# Side-chain changes in a minibinder against a PPOX class F420-dependent oxidoreductase

The target was a PPOX class F420-dependent oxidoreductase from an Actinomycetes bacterium.

Target sequence: MSLLTRLNDTQYRFLHAIRHPGALDVGRRPGTAKDFSALNGGRHALIVTFRRSGEPIPTPVNFGLDGEGRLYFRSERRVPKVRRIENDPHVRVCPCNFRGKPTGPVTEGRARVLPKEEETHAYKALAANWGPGSRPYEKLADRYLEWHGAYVEVIPA

Starting binder sequence: EEEYIKKVKDESIEEIKKTDDDKETFSIIFKGFEKIYNKAPNEEKKRKYAIFFFLFLYLLLYPP

Here is the predicted structure of the unmutated complex.
């Protein structure tokens, strides 16, 4: 197992252990917001994906918005949330703090994992909110470690 | 040593659960790293902890 995989596993367990219990409530009811405007000015979004059973799984992500109100986030390709989106593109989205505490209204959304030719736009939306620091690290991790990034687009549904 | 790291991690998690403030959450994380770093048994371990903590913090900005 690679060093980066060990770091990711350690971070995943830590973030899961500190997850705010309010995150669990977001998937229980339909969203009432019509767009992602409540995310403006924030740095984190709670993305609720669904298992085949219908069980909602909340995951905080770092996000960016483009000028068209589309939401972008990056994830490692093999994590469960990416697989859930590939199986069922329905998601629920709200703003949240670092621990995943909801801080605004929920929007129903439709997610898709982006093909490579669309990744530059997603990266720019993220970099506008978070800075450009992920790009060089992603390239090094992909080249020397077993970390493969996926970009996800979410549009209001 | 590993027992001490686990203790610091568990205490940090419990303190973080008491706050909704992101600044306090990051402060608790940084203080936890400092405790572990300061108790490292030798300079080789200090360097390894510093590298690990840097990468861990970097990945908080860009989680998979």

All structures and binding outcomes described here were predicted by computer rather than measured.

## D20A, L60I and P63I

The design carrying D20A, L60I and P63I had lower predicted affinity than the starting sequence. In the binder's loop after helix 1, D20 had formed salt bridges with target R99 and K101 and a hydrogen bond with target H20, none of which alanine could supply. I60 still packed against target F98, but I63 lay against target W147 instead of N62, and the pose shifted. Removing the charge was a plausible cause, though it was not isolated.

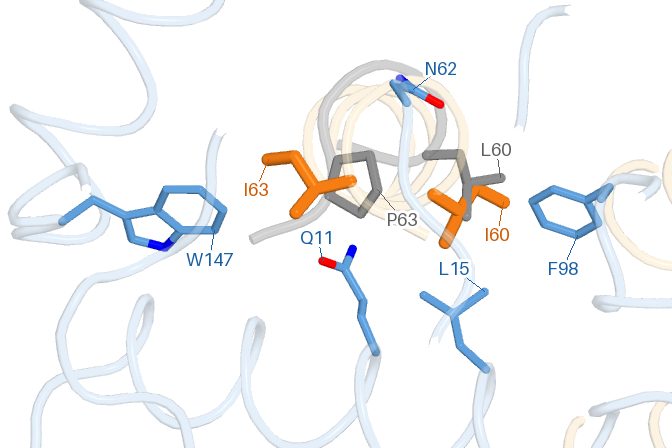
P63I and L60I near target Q11, N62, F98 and W147, with old side chains in gray, new ones in orange and target residues in blue. Each close-up shows one of several predicted models, with close polar atoms joined by dashes; a bond that most other predictions lack is treated as absent in the text.

## F52I, Y58F and P64R

Predicted affinity was essentially unchanged by F52I, Y58F and P64R. In binder helix 3, I52 only grazed target L7, against which phenylalanine had packed. F58 lost the hydrogen bond to the target G133 backbone but packed against target Y137 and L140. The terminal R64 added hydrogen bonds to target N8, Q11 and Y137. Gains and losses may have cancelled, and the parent sequence was retained.

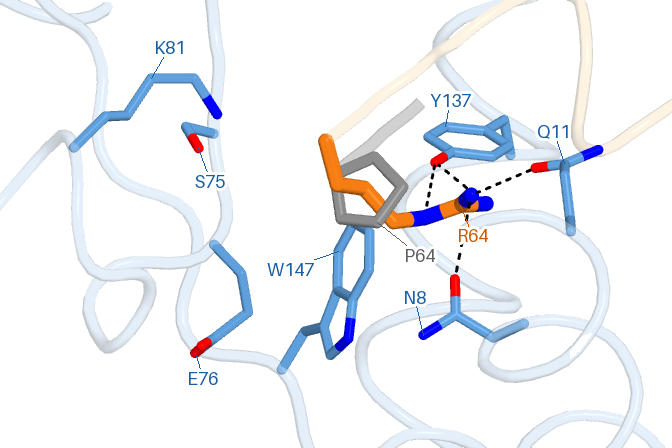
P64R with target N8, Q11, K81, Y137 and W147.

## I29T, F52T and F56K

With I29T, F52T and F56K, predicted affinity was far lower, and the binder could not be placed with confidence. The original side chains had covered a target helix: I29 met F14, F52 met L7 and T10, and F56 met Q11 and F14. Small polar or charged replacements probably suited this largely nonpolar surface poorly.

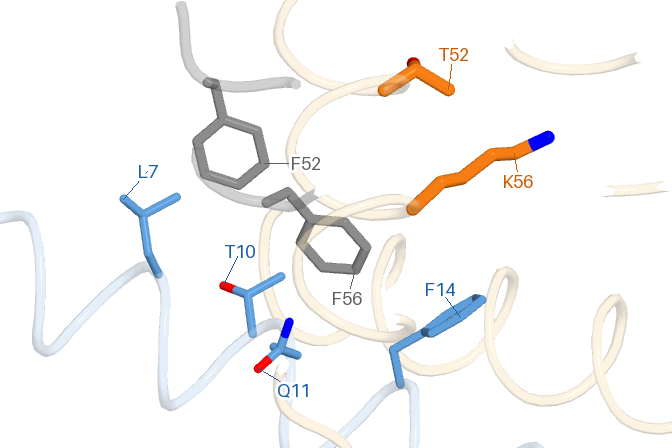
F56K and F52T, overlaid on the parent sequence's pose, with target L7, T10, Q11 and F14.

## L61I and P64R

Combining L61I with P64R left predicted affinity about level, so neither was kept. Binder L61 had packed against target W130 and made a backbone hydrogen bond to target N62, whereas I61 only brushed them. R64 lost proline's backbone bond to target K81 and lay loosely near target R74 and W147, suggesting that arginine had no settled site here.

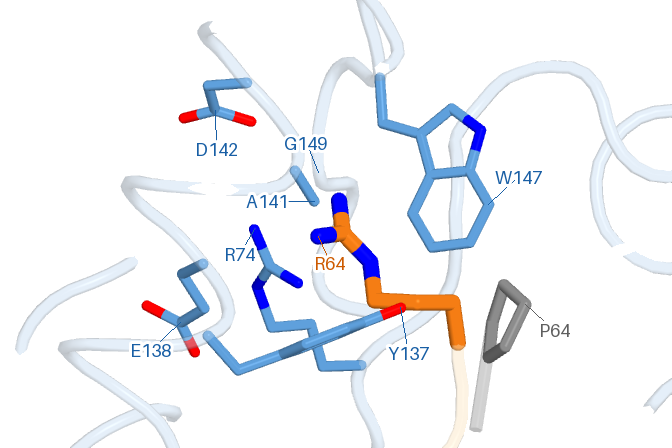
P64R with target R74, Y137, E138 and W147.

## K9V, N42S and P63G

K9V, N42S and P63G together lowered predicted affinity. V9 in binder helix 1 gained packing against target F14, while position 42 stayed off the interface. G63 exchanged proline's packing on target N62 for a backbone hydrogen bond. Elsewhere, binder D20 lost its salt bridge to target R99 and binder I13 left target I18, losses that may have outweighed the gains.

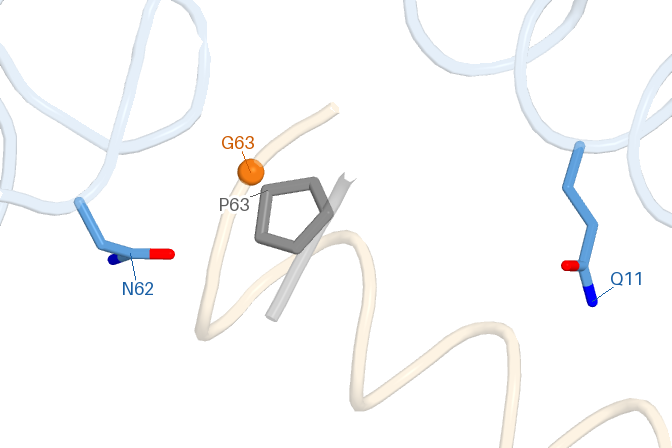
P63G with target Q11 and N62.

## F33Y, P63G and P64R

The design with F33Y, P63G and P64R had higher predicted affinity and became the parent sequence. Position 33 had no steady target contact before or after, and G63 gave up packing on target N62. R64, however, hydrogen-bonded to target H44, N62 and the F98 backbone, paired its own backbone with that of N62, and packed against target P60 and F98. Neither tail change had accompanied a gain without the other. Flexible glycine may have let arginine reach this site, although a contribution from F33Y could not be excluded.

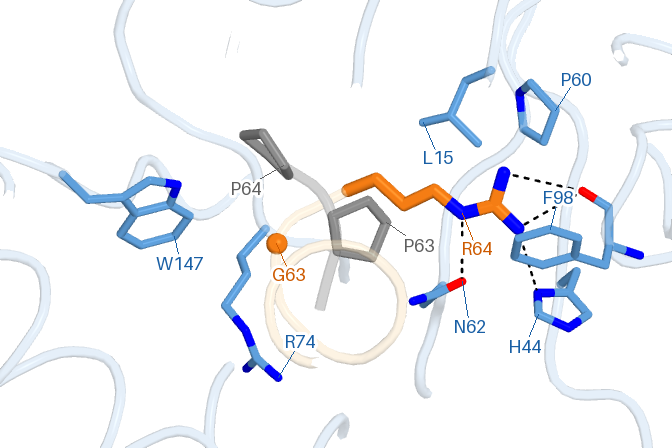
P64R and P63G with target H44, P60, N62, R74 and F98.

## D22N, F52Y and R64K

Predicted affinity fell sharply with D22N, F52Y and R64K. At the start of binder helix 2, N22 kept packing on target F98 but lost aspartate's hydrogen bond to its backbone. Y52 retained only L7 of the target patch formed by L3, R6, L7 and T10. K64 left target H44 and N62 for R74 and W147, suggesting that positive charge could not substitute for arginine's branched hydrogen-bonding group.

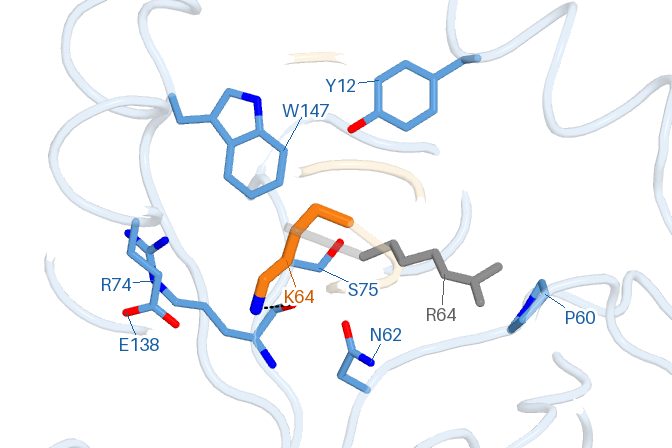
R64K with target P60, N62, R74 and W147.

## F26W, F52W and L59I

F26W, F52W and L59I made little difference to predicted affinity and were not carried forward. W26 packed against target F98 as phenylalanine had, while W52 narrowed its contacts to target L7. I59 kept packing on target Q11 and W147 but traded L7 for Y12. These sites appeared to tolerate other hydrophobic shapes without rewarding extra bulk.

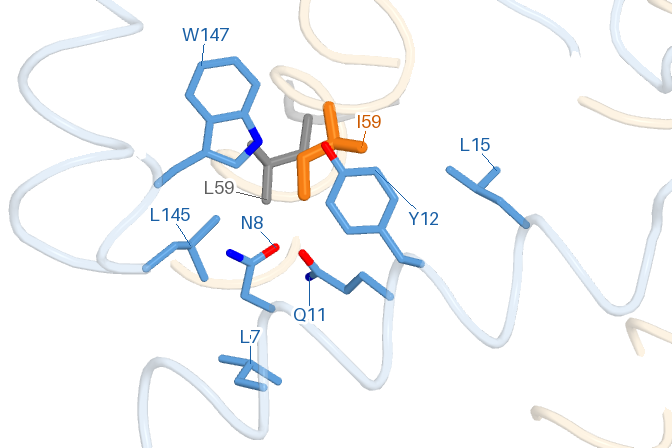
L59I with target L7, Q11, Y12 and W147.

## I16Y, L55V and Y58F

Much lower predicted affinity followed I16Y, L55V and Y58F. Y16 still packed against target F14 and I18, but neighbouring binder I13 lost both. The shorter V55 no longer reached target Y137, which F58 continued to contact. Since Y58F had appeared in a neutral design, crowding at position 16 or lost reach at 55 seemed likelier causes.

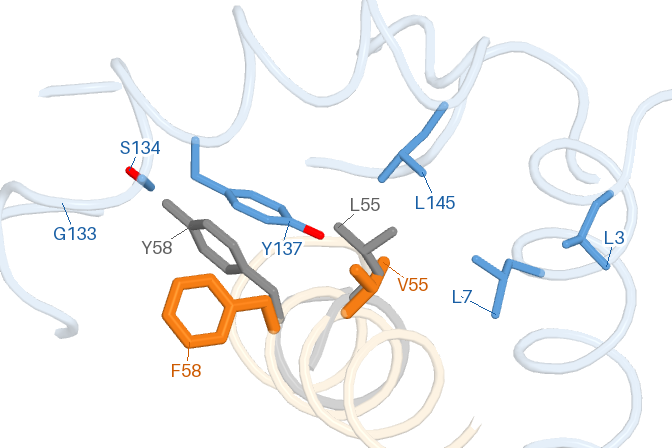
Y58F and L55V with target L7, G133, Y137 and L145.

## K17W, Y62F and R64H

For K17W, Y62F and R64H, predicted affinity was lower. W17 replaced lysine's glancing contacts with packing on target P21 and a hydrogen bond to the target A17 backbone. F62 moved from target G133 and S134 to W130, losing a backbone bond to target R74. H64 engaged only target P60, so the loss of arginine's network may again have mattered.

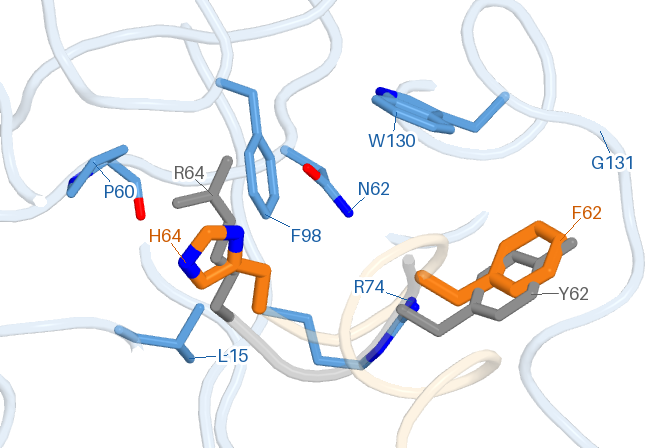
R64H and Y62F with target P60, N62, R74, F98 and W130.

## T25I and S27A

Predicted affinity held steady with T25I and S27A, both in binder helix 2, and the parent sequence stood. I25 extended threonine's packing on target F98 to R99, while position 27 stayed clear of the target. Binder D20 lost its hydrogen bond to target H20, perhaps offsetting the added contact.

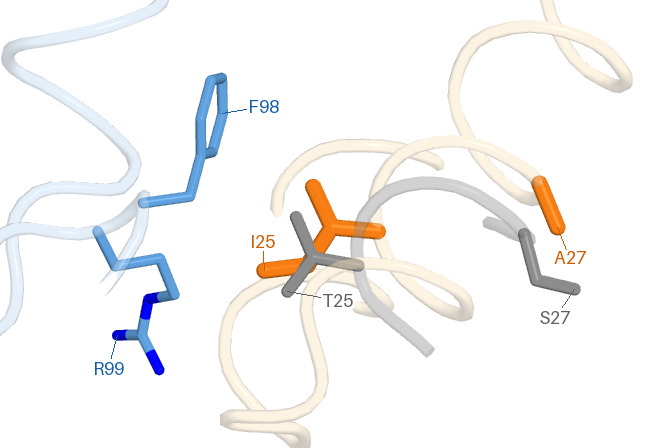
T25I and S27A with target F98 and R99.

## E1M and Y58F

E1M and Y58F raised predicted affinity, and both entered the parent sequence. Position 1 made no steady target contact in either form. By this stage, binder Y58 packed against target Y137 without its original hydrogen bond, and F58 extended that packing to target E138 and A141. Shedding an unpaired hydroxyl may have helped, but Y58F had also appeared in neutral and poorer designs, and E1M could have acted indirectly.

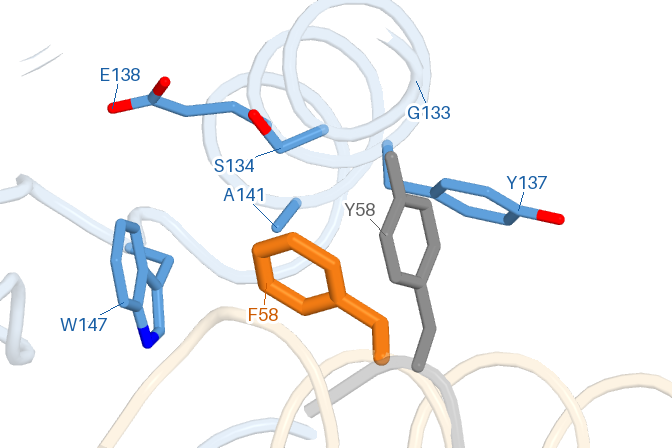
Y58F with target Y137, E138 and A141.

## T25I and F54L

No clear shift in predicted affinity came from T25I and F54L, which were set aside. I25 again added packing on target R99, and binder D20 again lost its bond to target H20. L54 gave up phenylalanine's contact with target Y137, suggesting that this contact was dispensable.

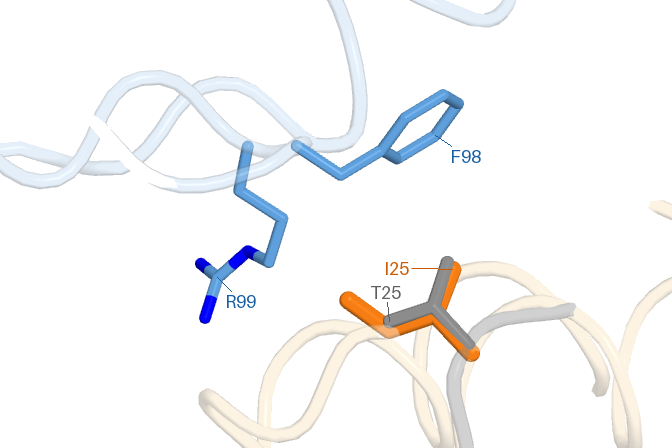
T25I with target F98 and R99.

## K17D, F26M and L61H

The design bearing K17D, F26M and L61H showed lower predicted affinity. D17 gained a salt bridge to target R99, and M26 maintained packing on target F98. H61 kept the backbone bond to target N62 while adding packing and a hydrogen bond at target W130. These contacts did not explain the decline, although binder I16 lost target F14 and binder L59 lost its backbone bond to target Q11.

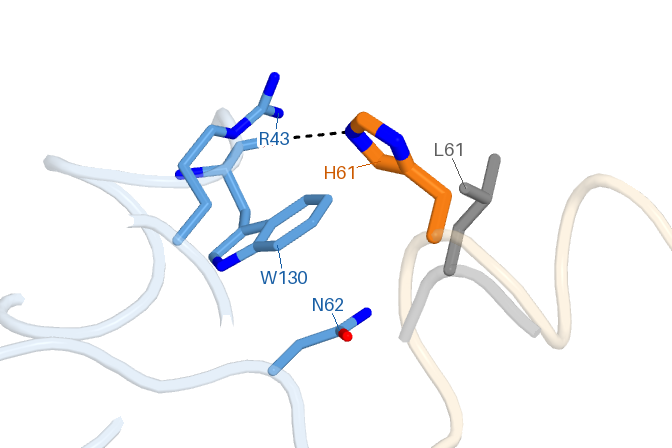
L61H with target R43, N62 and W130.

## D20S, L60Y and L61I

Predicted affinity dropped with D20S, L60Y and L61I. S20 kept the backbone bond to target N97 but, being uncharged, lost the salt bridges to target R99 and K101. L60 had fitted among target F14, L15 and F98, whereas the larger, more polar Y60 made only slight contact. I61 preserved its backbone bond to target N62, making the other changes the likelier causes.

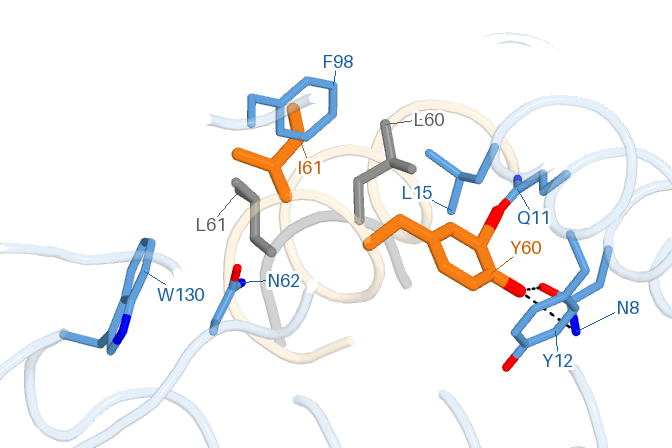
L60Y and L61I with target Q11, L15, N62, F98 and W130.

## E2K, F52I and L61I

Higher predicted affinity resulted from E2K, F52I and L61I, giving a new parent sequence. Position 2 remained without steady target contact. I52 kept only target L7 from phenylalanine's broader patch, while I61 added packing on target W130. Binder F58 also gained target P136, and binder L59 gained target N8. Helix 3 may have settled more favorably, but both isoleucines had appeared separately in neutral designs, and no single change could be credited.

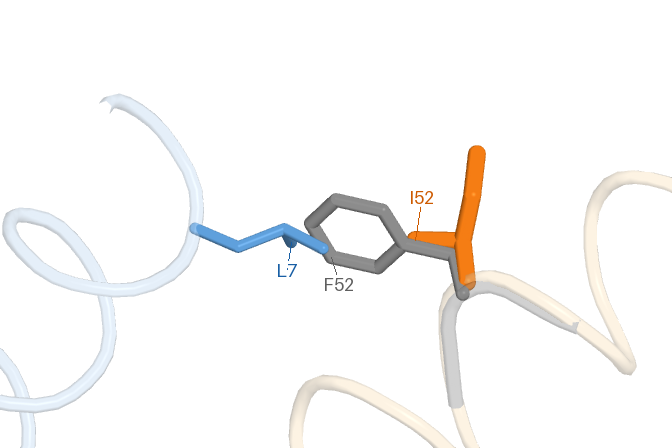
F52I with target L7, showing the old binder overlaid on the new pose.

## K17V and G63L

K17V and G63L gave far lower predicted affinity. V17 lost lysine's marginal contacts. L63 packed against target W147, and its backbone bonded to target Q11 in place of glycine's partner, Y12. The pose shifted, and binder I13 lost target F14, A17 and I18. As with P63I, a bulky side chain here may have redirected the tail and displaced the binder.

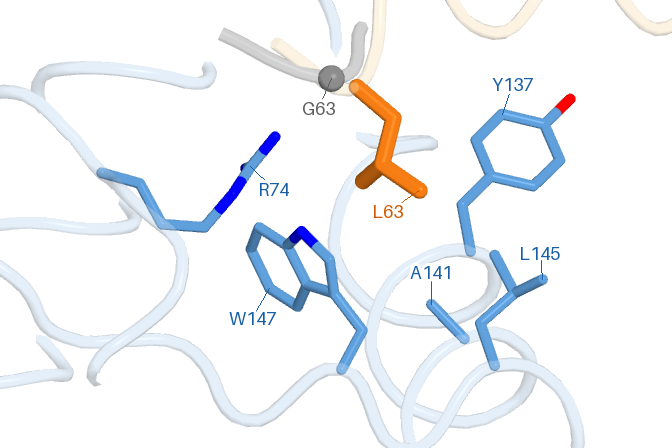
G63L with target R74, Y137, L145 and W147.

## The final design and the target's preferences

The best design carried E1M, E2K, F33Y, F52I, Y58F, L61I, P63G and P64R. Its interface was confidently modelled, and its predicted affinity was far higher than at the start.

Final binder sequence: MKEYIKKVKDESIEEIKKTDDDKETFSIIFKGYEKIYNKAPNEEKKRKYAIIFFLFLFLLIYGR

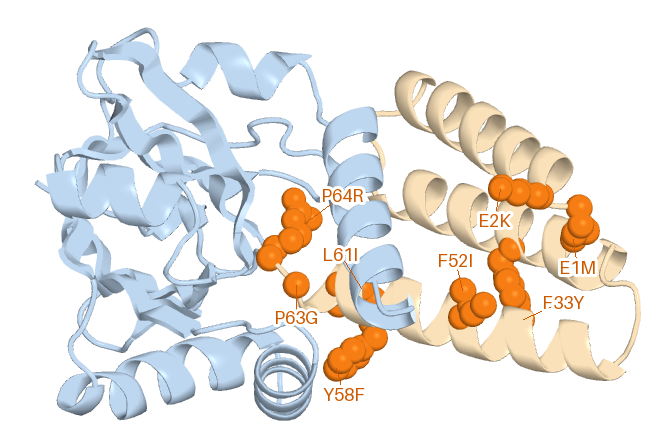
The final complex, with the target in pale blue, the binder in pale orange and side chains that differ from the start as orange spheres.

The predictions favored hydrophobic cover of the target's helical surface: binder I13, I16, I29 and F56 around target F14, binder I52, L55 and L59 on target L7, and binder L60 among target F14, L15 and F98. Binder F58, I61 and Y62 covered the target stretch from W130 to Y137. At the target loop from N97 to K101, the favored arrangement was aspartate at binder positions 20 and 22, with a hydrophobic residue at 26 against target F98. At the tail, it was glycine at 63 followed by arginine at 64, reaching target N62 and F98.

Because changes came in groups, the cautions remained inferences. The predictions argued against neutralizing the binder's two interface aspartates, making positions 29, 52 and 56 polar, placing tyrosine at 16 or 60, shortening L55, putting a bulky residue at 63, or replacing R64 with lysine or histidine.